# Tuning a minibinder against CbpM

The target is the chaperone modulator CbpM from Algoriphagus, possibly a single domain of it, and the binder is a 90-residue helical minibinder. Every structure and outcome here is a model's prediction, not a laboratory measurement.

Target sequence: MEEQKLILVETVCTHYQLQFSFIEQLEEVGLISLVRENEVVFISEEKVSDLEKVLRLHEELNVNLEGIDIILNLLNKVGSLQSELDEAKKKLQWYSGEL

Starting design: MKKLSKATARRSLRTLLESVAKIAELAEALERSFSGEIAAMIAFNFPQAVNAANIIEGWLDEDAEERRAFLEEARRRDGRGGRGRRRARR

Computed backbone of the complex, before any changes:
């Protein structure tokens, strides 16, 4: 059974120089998911990369949170379509007699 | 390894959005009436969107090693990498 690794949101905010209110904004628009246990707030370690992407788009490219949501969803869909195309190409080459 | 500039990331984001918008326009036209020419135009525009997306994702993930080091240090300061930490790192 797999376990989810968690990190305190406070630790993340200190490292990235963020206020907790900004994290709450991200959760409100659906860009991040928080885990609350015993009145302590955590984020999954695997989701920290998503937070970094949000920060780069927001701070370096000045994209608002709604635009970030669109961009990240769009990147995911393009990546999924690329994967599906790659799988189809492999099957086509296999049936075309490639050994 | 060279880091990508934010100017390159911004240009790639523009290309991605333009290519996807064009694909959406063409897909709507295809739903109204099938056309081999419209299908070919979609096939032309999709690789541009993929290339742009790959450049943006590379830029967004440029600091992955720094993130991994941060997460590893955070685990050591709390004594466990796993189930929920109880304290902020310092």
């Amino acid at each position: 059974m797999e376990e989810q690794k968690l990190i305190l949101v406070e630790t993340v905010c200190t490292h990235y120089q963020l206020q907790f209110s900004f994290i709450e904004q991200l959760e409100e628009v659906g860009l991040i998911s928080l885990v609350r246990e015993n009145e302590v707030v955590f984020i999954s370690e695997e989701k920290v990369s998503d937070l970094e992407k949000v920060l780069r788009l927001h701070e370096e490219l000045n994209v608002n949170l709604e635009g970030i949501d669109i961009i990240l969803n769009l990147l995911n869909k393009v990546g999924s379509l690329q994967s599906e195309l790659d799988e189809a190409k492999k099957k086509l080459q296999w049936y075309s007699g490639e050994l | 390894m060279k880091k990508l500039s934010k100017a390159t990331a911004r240009r790639s984001l523009r290309t991605l959005l333009e290519s996807v918008a064009k694909i959406a326009e063409l897909a709507e036209a295809l739903e109204r009436s099938f056309s081999g020419e419209i299908a070919a135009m979609i096939a032309f525009n999709f690789p541009q969107a993929v290339n742009a997306a790959n450049i943006i994702e590379g830029w967004l993930d440029e600091d992955a090693e720094e993130r991994r080091a941060f997460l590893e240090e955070a685990r050591r300061r709390d004594g466990r990498g796993g189930r929920g930490r109880r304290r902020a790192r310092r």

The binder's first helix rests against target Leu61, Ile71, Leu74 and Leu75. Its second runs from target Leu81, past Arg56 and Glu52, to Ile7 and His15, mixing nonpolar packing with salt bridges. Each step makes substitutions in the running best, which is initially this design.

## 1. Asn54Thr/Ile56Tyr/Arg75Ala/Ala88Tyr

Binder Ile56, in the second helix, packs against target Leu75, while binder Arg75 pairs with target Glu45 near the like-charged Lys5. Binder Asn54 has no stable contact, and Ala88 grazes target Leu8.

There is reason to expect that these substitutions weaken binding. The variant has no reliable pose and is dropped. Crowding by Tyr56 or loss of the salt bridge could be responsible.

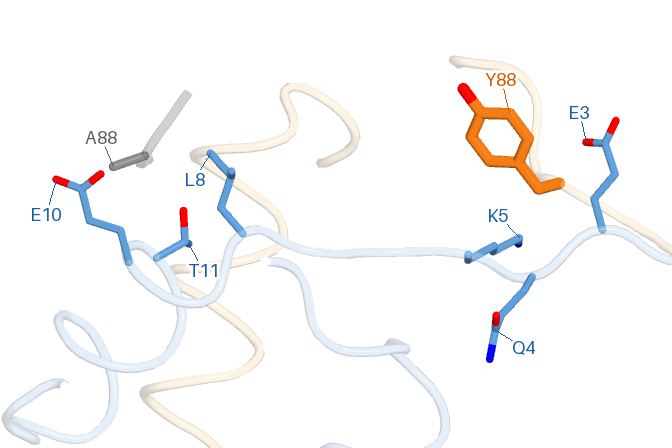
Ala88Tyr overlaid on the earlier pose near target Lys5, Leu8 and Thr11, with the old side chain gray, the new one orange and target residues blue. Here and below, any dashes link polar atoms that lie close in one sampled model; the text counts only contacts that most of the models share.

## 2. Leu16Val/Phe46Arg

Binder Leu16, in the first helix, lies against target Leu74 and Leu75. Binder Phe46, in the second, meets target Leu81.

If this pair is introduced, the predicted verdict is impairment, so the starting design stays. The variant cannot be placed with confidence. Valine shortens one greasy contact and arginine brings charge to another, and either may be costly.

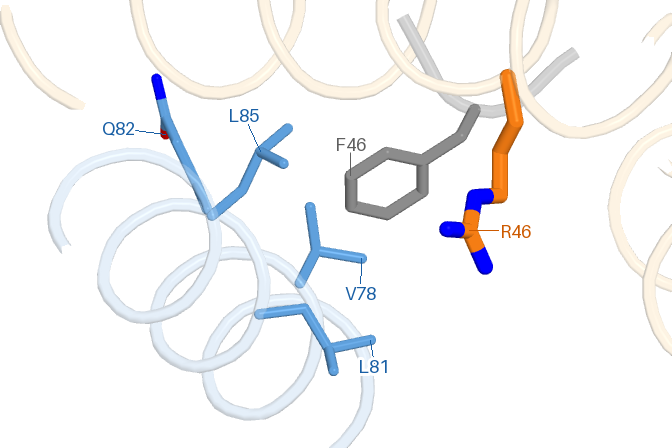
Phe46Arg overlaid on the earlier pose beside target Val78, Leu81, Gln82 and Leu85.

## 3. Leu71Ile/Gly82Ala/Arg85Glu/Arg89Lys

Binder Leu71, in the second helix, touches target Glu45. The other three residues, in the binder's loop and third helix, have no lasting contact.

The modelled complex is likely no tighter or looser than with the running best, which is retained. The pose shifts: binder Ile71 adds target Ile7 and Val48, Ala82 brushes target Met1, and binder Phe70 loses Ile7. Gains and losses may cancel.

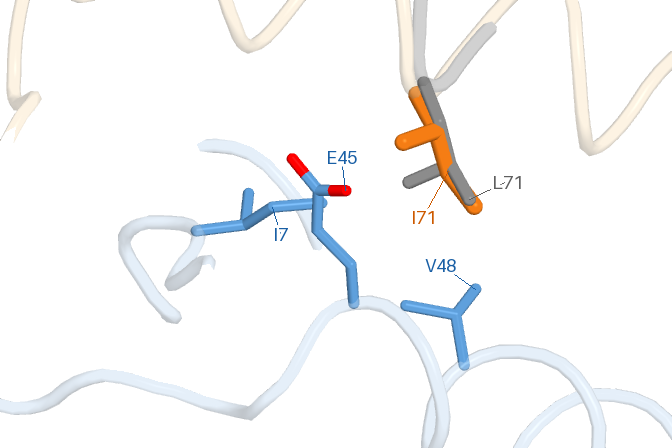
Leu71Ile with target Ile7, Glu45 and Val48.

## 4. Phe70Trp

Binder Phe70, in the second helix, sits against target Ile7, Thr11, Val12 and His15.

The variant seems, by prediction, to bind about as strongly as the running best, and is not adopted. Trp70 gives up Thr11, reaches target Tyr16 and hydrogen-bonds to His15 and Tyr16. Binder Leu71 gains target Val48, while binder Val50 loses target Val78. New hydrogen bonds need not bring a net gain, perhaps because they replace bonds to water.

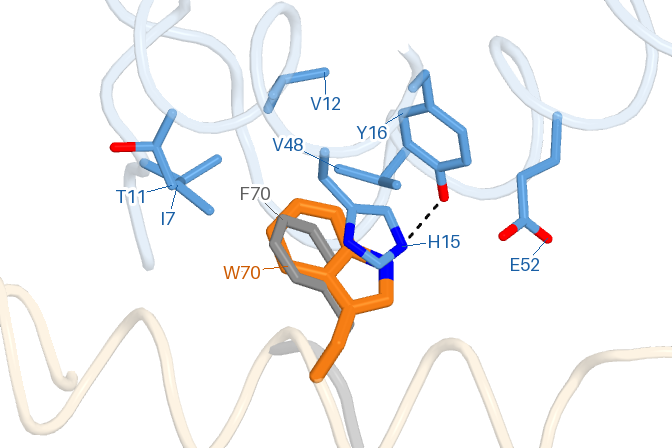
Phe70Trp among target Ile7, Thr11, Val12, His15 and Tyr16.

## 5. Leu16Phe

Binder Leu16 covers target Leu74 and Leu75.

Predicted affinity following Leu16Phe increases, and this variant becomes the running best. The ring keeps both leucines and extends to target Val78, although binder Val50 and Ala53 no longer pack there. One broad side chain probably covers this nonpolar patch better than several smaller ones.

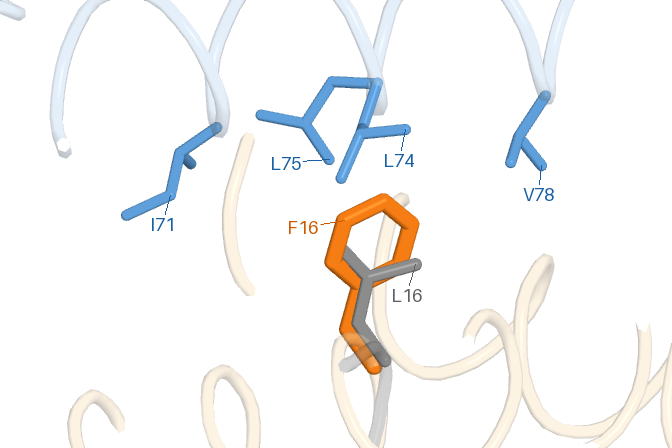
Leu16Phe against target Ile71, Leu74, Leu75 and Val78.

## 6. Lys6Arg/Arg10Ala/Arg11Gln/Arg87Leu

In the binder's first helix, Lys6 leans on target Glu60 and Arg10 on target Leu61. Binder Arg11 and Arg87 have no regular partners.

These substitutions are expected to make binding weaker, and are set aside. Arg6 keeps Glu60, Leu87 skims target Leu8 and Phe42, and binder Asp63 gains a salt bridge to target Arg56. Ala10, however, hardly reaches Leu61, making the lost arginine a plausible but unproven cause.

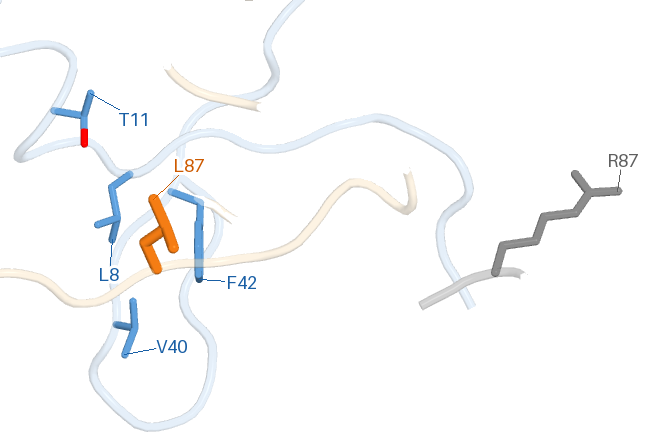
Arg87Leu near target Leu8, Val40 and Phe42, with the old binder overlaid on the new pose.

## 7. Phe70Trp/Gly81Tyr

Binder Phe70 still contacts target Ile7, Thr11, Val12 and His15. Gly81, in the binder's loop, has no stable contact.

With both introduced, the computed verdict is improvement, and both are carried forward. Trp70 repeats its contacts from step 4, binder Leu71 again gains target Val48, and Tyr81 settles onto target Leu8 and Phe42. Since tryptophan alone was neutral, this added nonpolar contact may explain the gain, but that comparison predates Phe16, and Tyr81 is never tested alone.

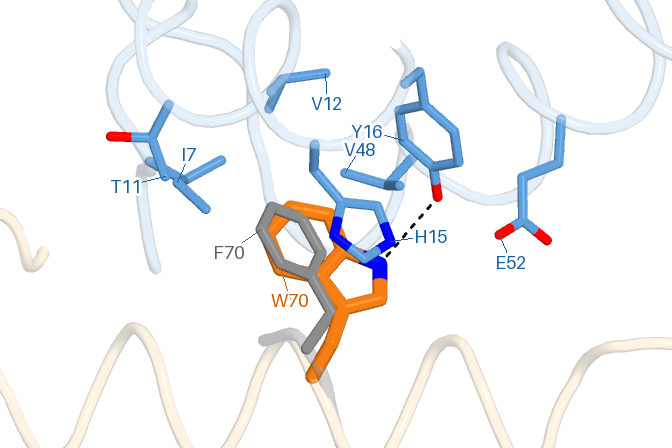
Phe70Trp with target Ile7, Val12, His15 and Tyr16.

## 8. Ala74Glu/Arg83Lys

Binder Ala74, in the second helix, just reaches target Ile7. Arg83, in the loop, brushes target Gln4 and Leu6.

The predicted complex is likely looser than with the running best, so neither is kept. Glu74 presses on target Ile7 and Thr11, and Lys83 has no lasting contact. Binder Trp70 loses its hydrogen bond to target Tyr16, while binder Phe46 and Glu57 lose target Val78 and Leu75, respectively. A larger, charged residue at 74 may unsettle the helix's fit.

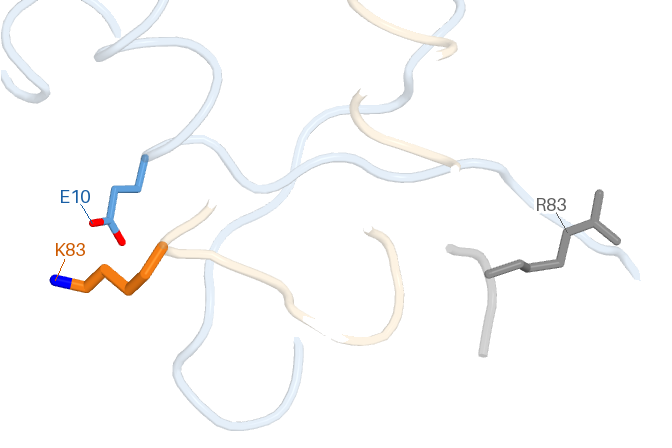
Arg83Lys near target Glu10, with the old binder overlaid on the new pose.

## 9. Lys6Glu/Arg10Lys/Glu57Ser/Leu71Asn

Binder Lys6 contacts target Glu60 and Leu61, and Arg10 hydrogen-bonds to the Leu61 backbone. Binder Glu57 pairs with target Lys53 and touches Leu75, while binder Leu71 rests on target Glu45 and Val48.

This variant appears in the model to bind far less strongly, and is discarded. No dependable pose emerges. Placing an acid beside Glu60, removing a salt bridge and making a nonpolar contact polar could all contribute.

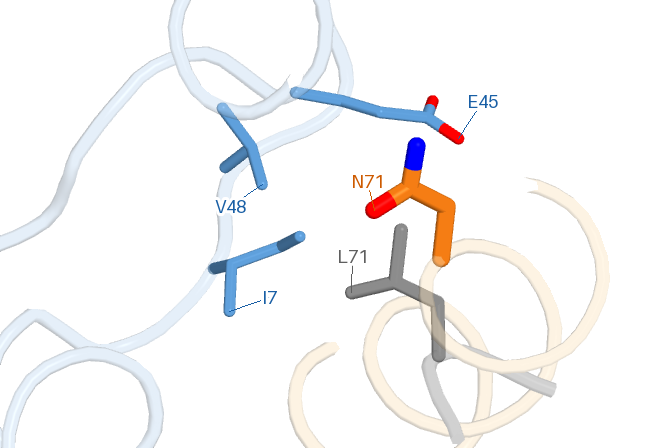
Leu71Asn with target Ile7, Glu45 and Val48.

## 10. Ala74Phe

Binder Ala74 makes only glancing contact with target Ile7.

Computed affinity following Ala74Phe decreases, and alanine stays. The ring packs against target Thr11, and the contacts alone do not explain the decline. Together with step 8, this suggests limited room here, whatever the side chain's polarity.

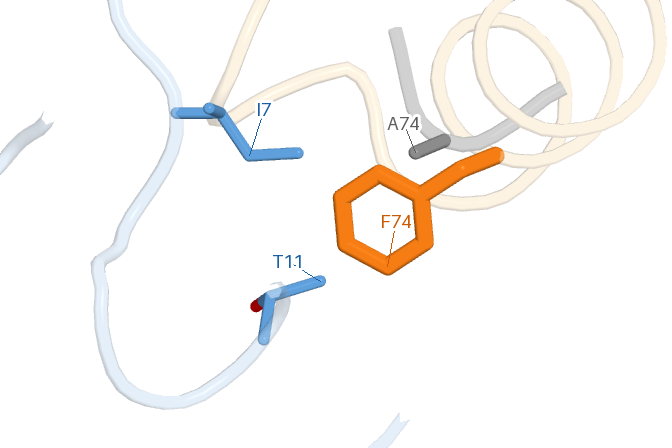
Ala74Phe beside target Ile7 and Thr11.

## 11. Phe16Asn/Ala53Val

Binder Phe16 spans target Leu74, Leu75 and Val78. Ala53, in the binder's second helix, lightly touches the last two.

There is reason to expect much weaker binding from this pair, which is rejected. The pose becomes uncertain. A small polar amide is probably poor cover for this patch, though Val53 might also crowd it.

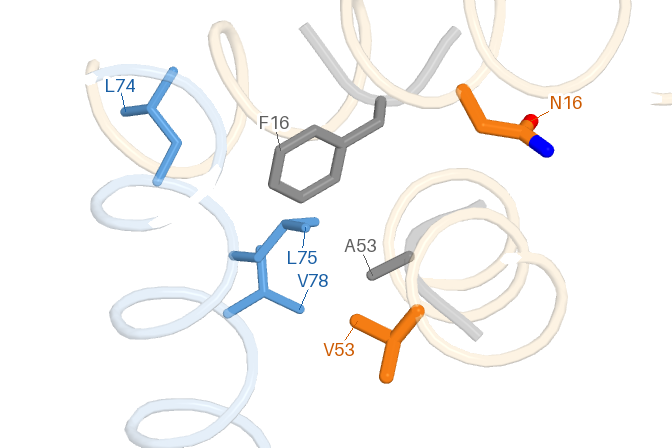
Phe16Asn/Ala53Val at target Leu74, Leu75 and Val78.

## 12. Lys6Glu/Leu13Val/Phe46His/Arg67Gln

Binder Lys6 touches target Glu60 and Leu61, and Leu13 meets target Ile71. Binder Phe46 now covers target Val78, Leu81, Gln82 and Leu85. Binder Arg67 lies along target Val48 and Ser49 and pairs with Glu52.

If all four are introduced, the predicted verdict is severe impairment, and the running best stands. No trustworthy pose remains to inspect. Two nonpolar contacts and two charges change together, so the cause cannot be assigned.

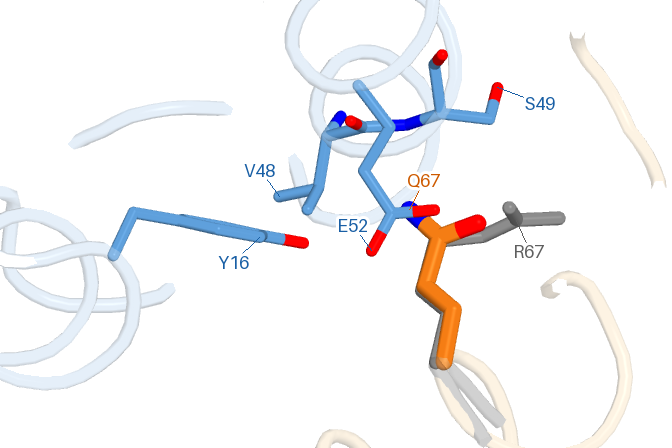
Arg67Gln near target Val48, Ser49 and Glu52.

## 13. Lys6Ser/Phe16Leu

Binder Lys6 rests on target Glu60 and Leu61, and Phe16 on target Leu74, Leu75 and Val78.

The modelled complex is likely far looser, and the pair is not kept. Ser6 scarcely reaches its neighbours, Leu16 holds only Leu74, and binder Phe46 loses Val78. This agrees with step 5's preference for phenylalanine, although shortening Lys6 may add to the damage.

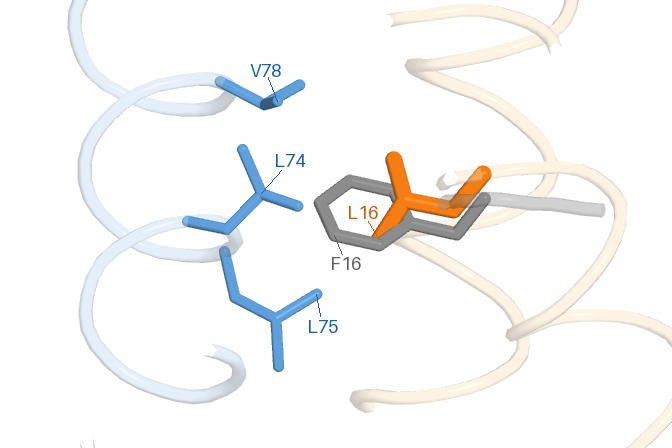
Phe16Leu with target Leu74, Leu75 and Val78.

## 14. Arg67Lys/Arg83Ala

Binder Arg67, in the second helix, combines packing against target Val48 and Ser49 with a salt bridge to Glu52. Binder Arg83 grazes target Gln4 and Leu6.

The variant is predicted to bind much less strongly than the running best, which remains. Lys67 preserves the salt bridge but loses Val48 and Ser49, and Ala83 has no stable contact. Binder Trp70 loses target Ile7, while binder Asp78 gains target Leu8. Arginine's length and flat tip may matter beyond its charge, though Arg67Lys is not isolated.

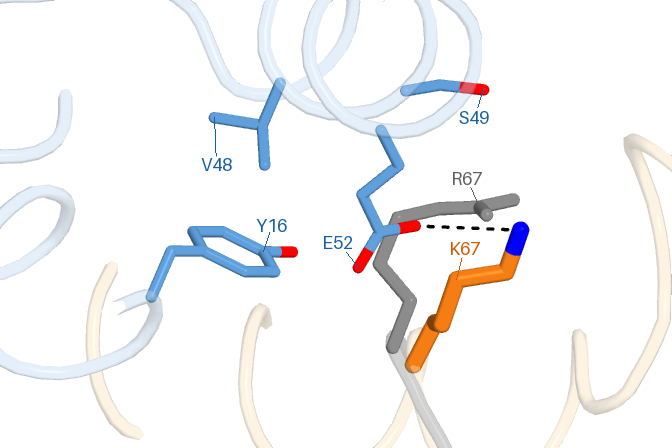
Arg67Lys with target Val48, Ser49 and Glu52.

## 15. Phe46His

Binder Phe46 lies across target Val78, Leu81, Gln82 and Leu85.

Predicted affinity following Phe46His decreases sharply, so phenylalanine stays. His46 hydrogen-bonds to Gln82 but leaves all three nonpolar residues, and binder Glu57 loses its salt bridge to target Lys53. The hydrogen bond apparently cannot repay the lost packing, consistent with the variants carrying arginine or histidine here in steps 2 and 12.

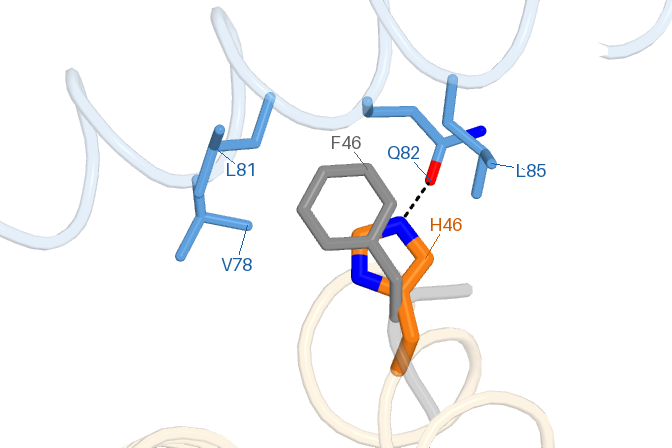
Phe46His against target Val78, Leu81, Gln82 and Leu85.

## 16. Ile38Thr/Arg80Leu/Arg83Asn/Arg87Leu

Binder Ile38 in the second helix, Arg80 in the loop and Arg87 in the third helix lack persistent contacts. Binder Arg83 brushes target Gln4 and Leu6.

There is reason to expect stronger binding, and all four are adopted. Leu87 packs against target Phe42 and Leu80 skims target Leu6 and Glu45, while Thr38 and Asn83 have no steady partners. Extra nonpolar contact may help, but no single substitution can be credited, and Arg87Leu also appeared in step 6's weaker variant.

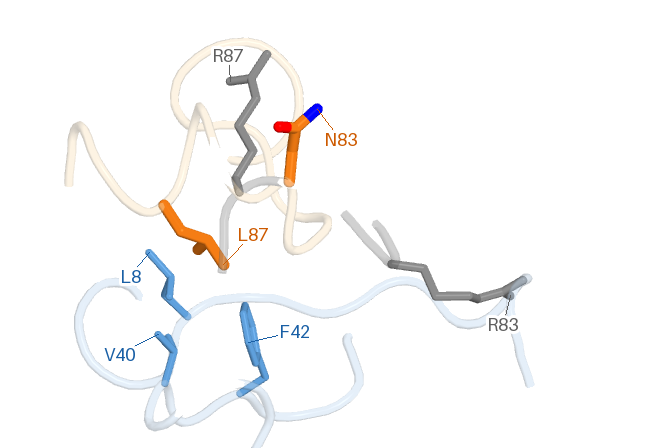
Arg83Asn/Arg87Leu near target Leu8, Val40 and Phe42, with the old binder overlaid on the new pose.

## What the predictions favor

The overall best design carries Leu16Phe/Ile38Thr/Phe70Trp/Arg80Leu/Gly81Tyr/Arg83Asn/Arg87Leu. It is predicted to bind far better than the start, with a confidently modelled interface.

Final design: MKKLSKATARRSLRTFLESVAKIAELAEALERSFSGETAAMIAFNFPQAVNAANIIEGWLDEDAEERRAWLEEARRRDGLYGNGRRLARR

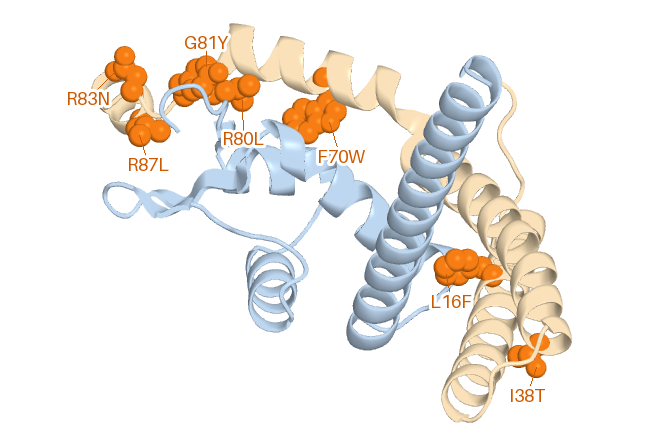
The final complex, with the target pale blue, the binder pale orange and side chains that differ from the start as orange spheres.

Most clearly, the predictions favor large nonpolar rings at binder positions 16 and 46, covering the target helix from Leu74 to Leu85. Both positions are tested by single substitutions, and phenylalanine leads at each.

Evidence from combined substitutions favors long basic side chains at binder 6 and 10, beside target Glu60 and Leu61, and arginine at 67, across target Val48, Ser49 and Glu52. Either phenylalanine or tryptophan suits binder 70, near target Val12 and His15. Nonpolar contact with target Phe42, supplied finally by binder Leu87, accompanies gains without being isolated. Binder Leu13, Ile56, Trp59, Leu60 and Leu71 provide further packing, and Glu57, Glu62 and Arg75 form salt bridges, though their individual worth is untested.

The predictions disfavor smaller or polar side chains at 16 and 46, bulk at 74, and trading broad nonpolar packing for a lone hydrogen bond.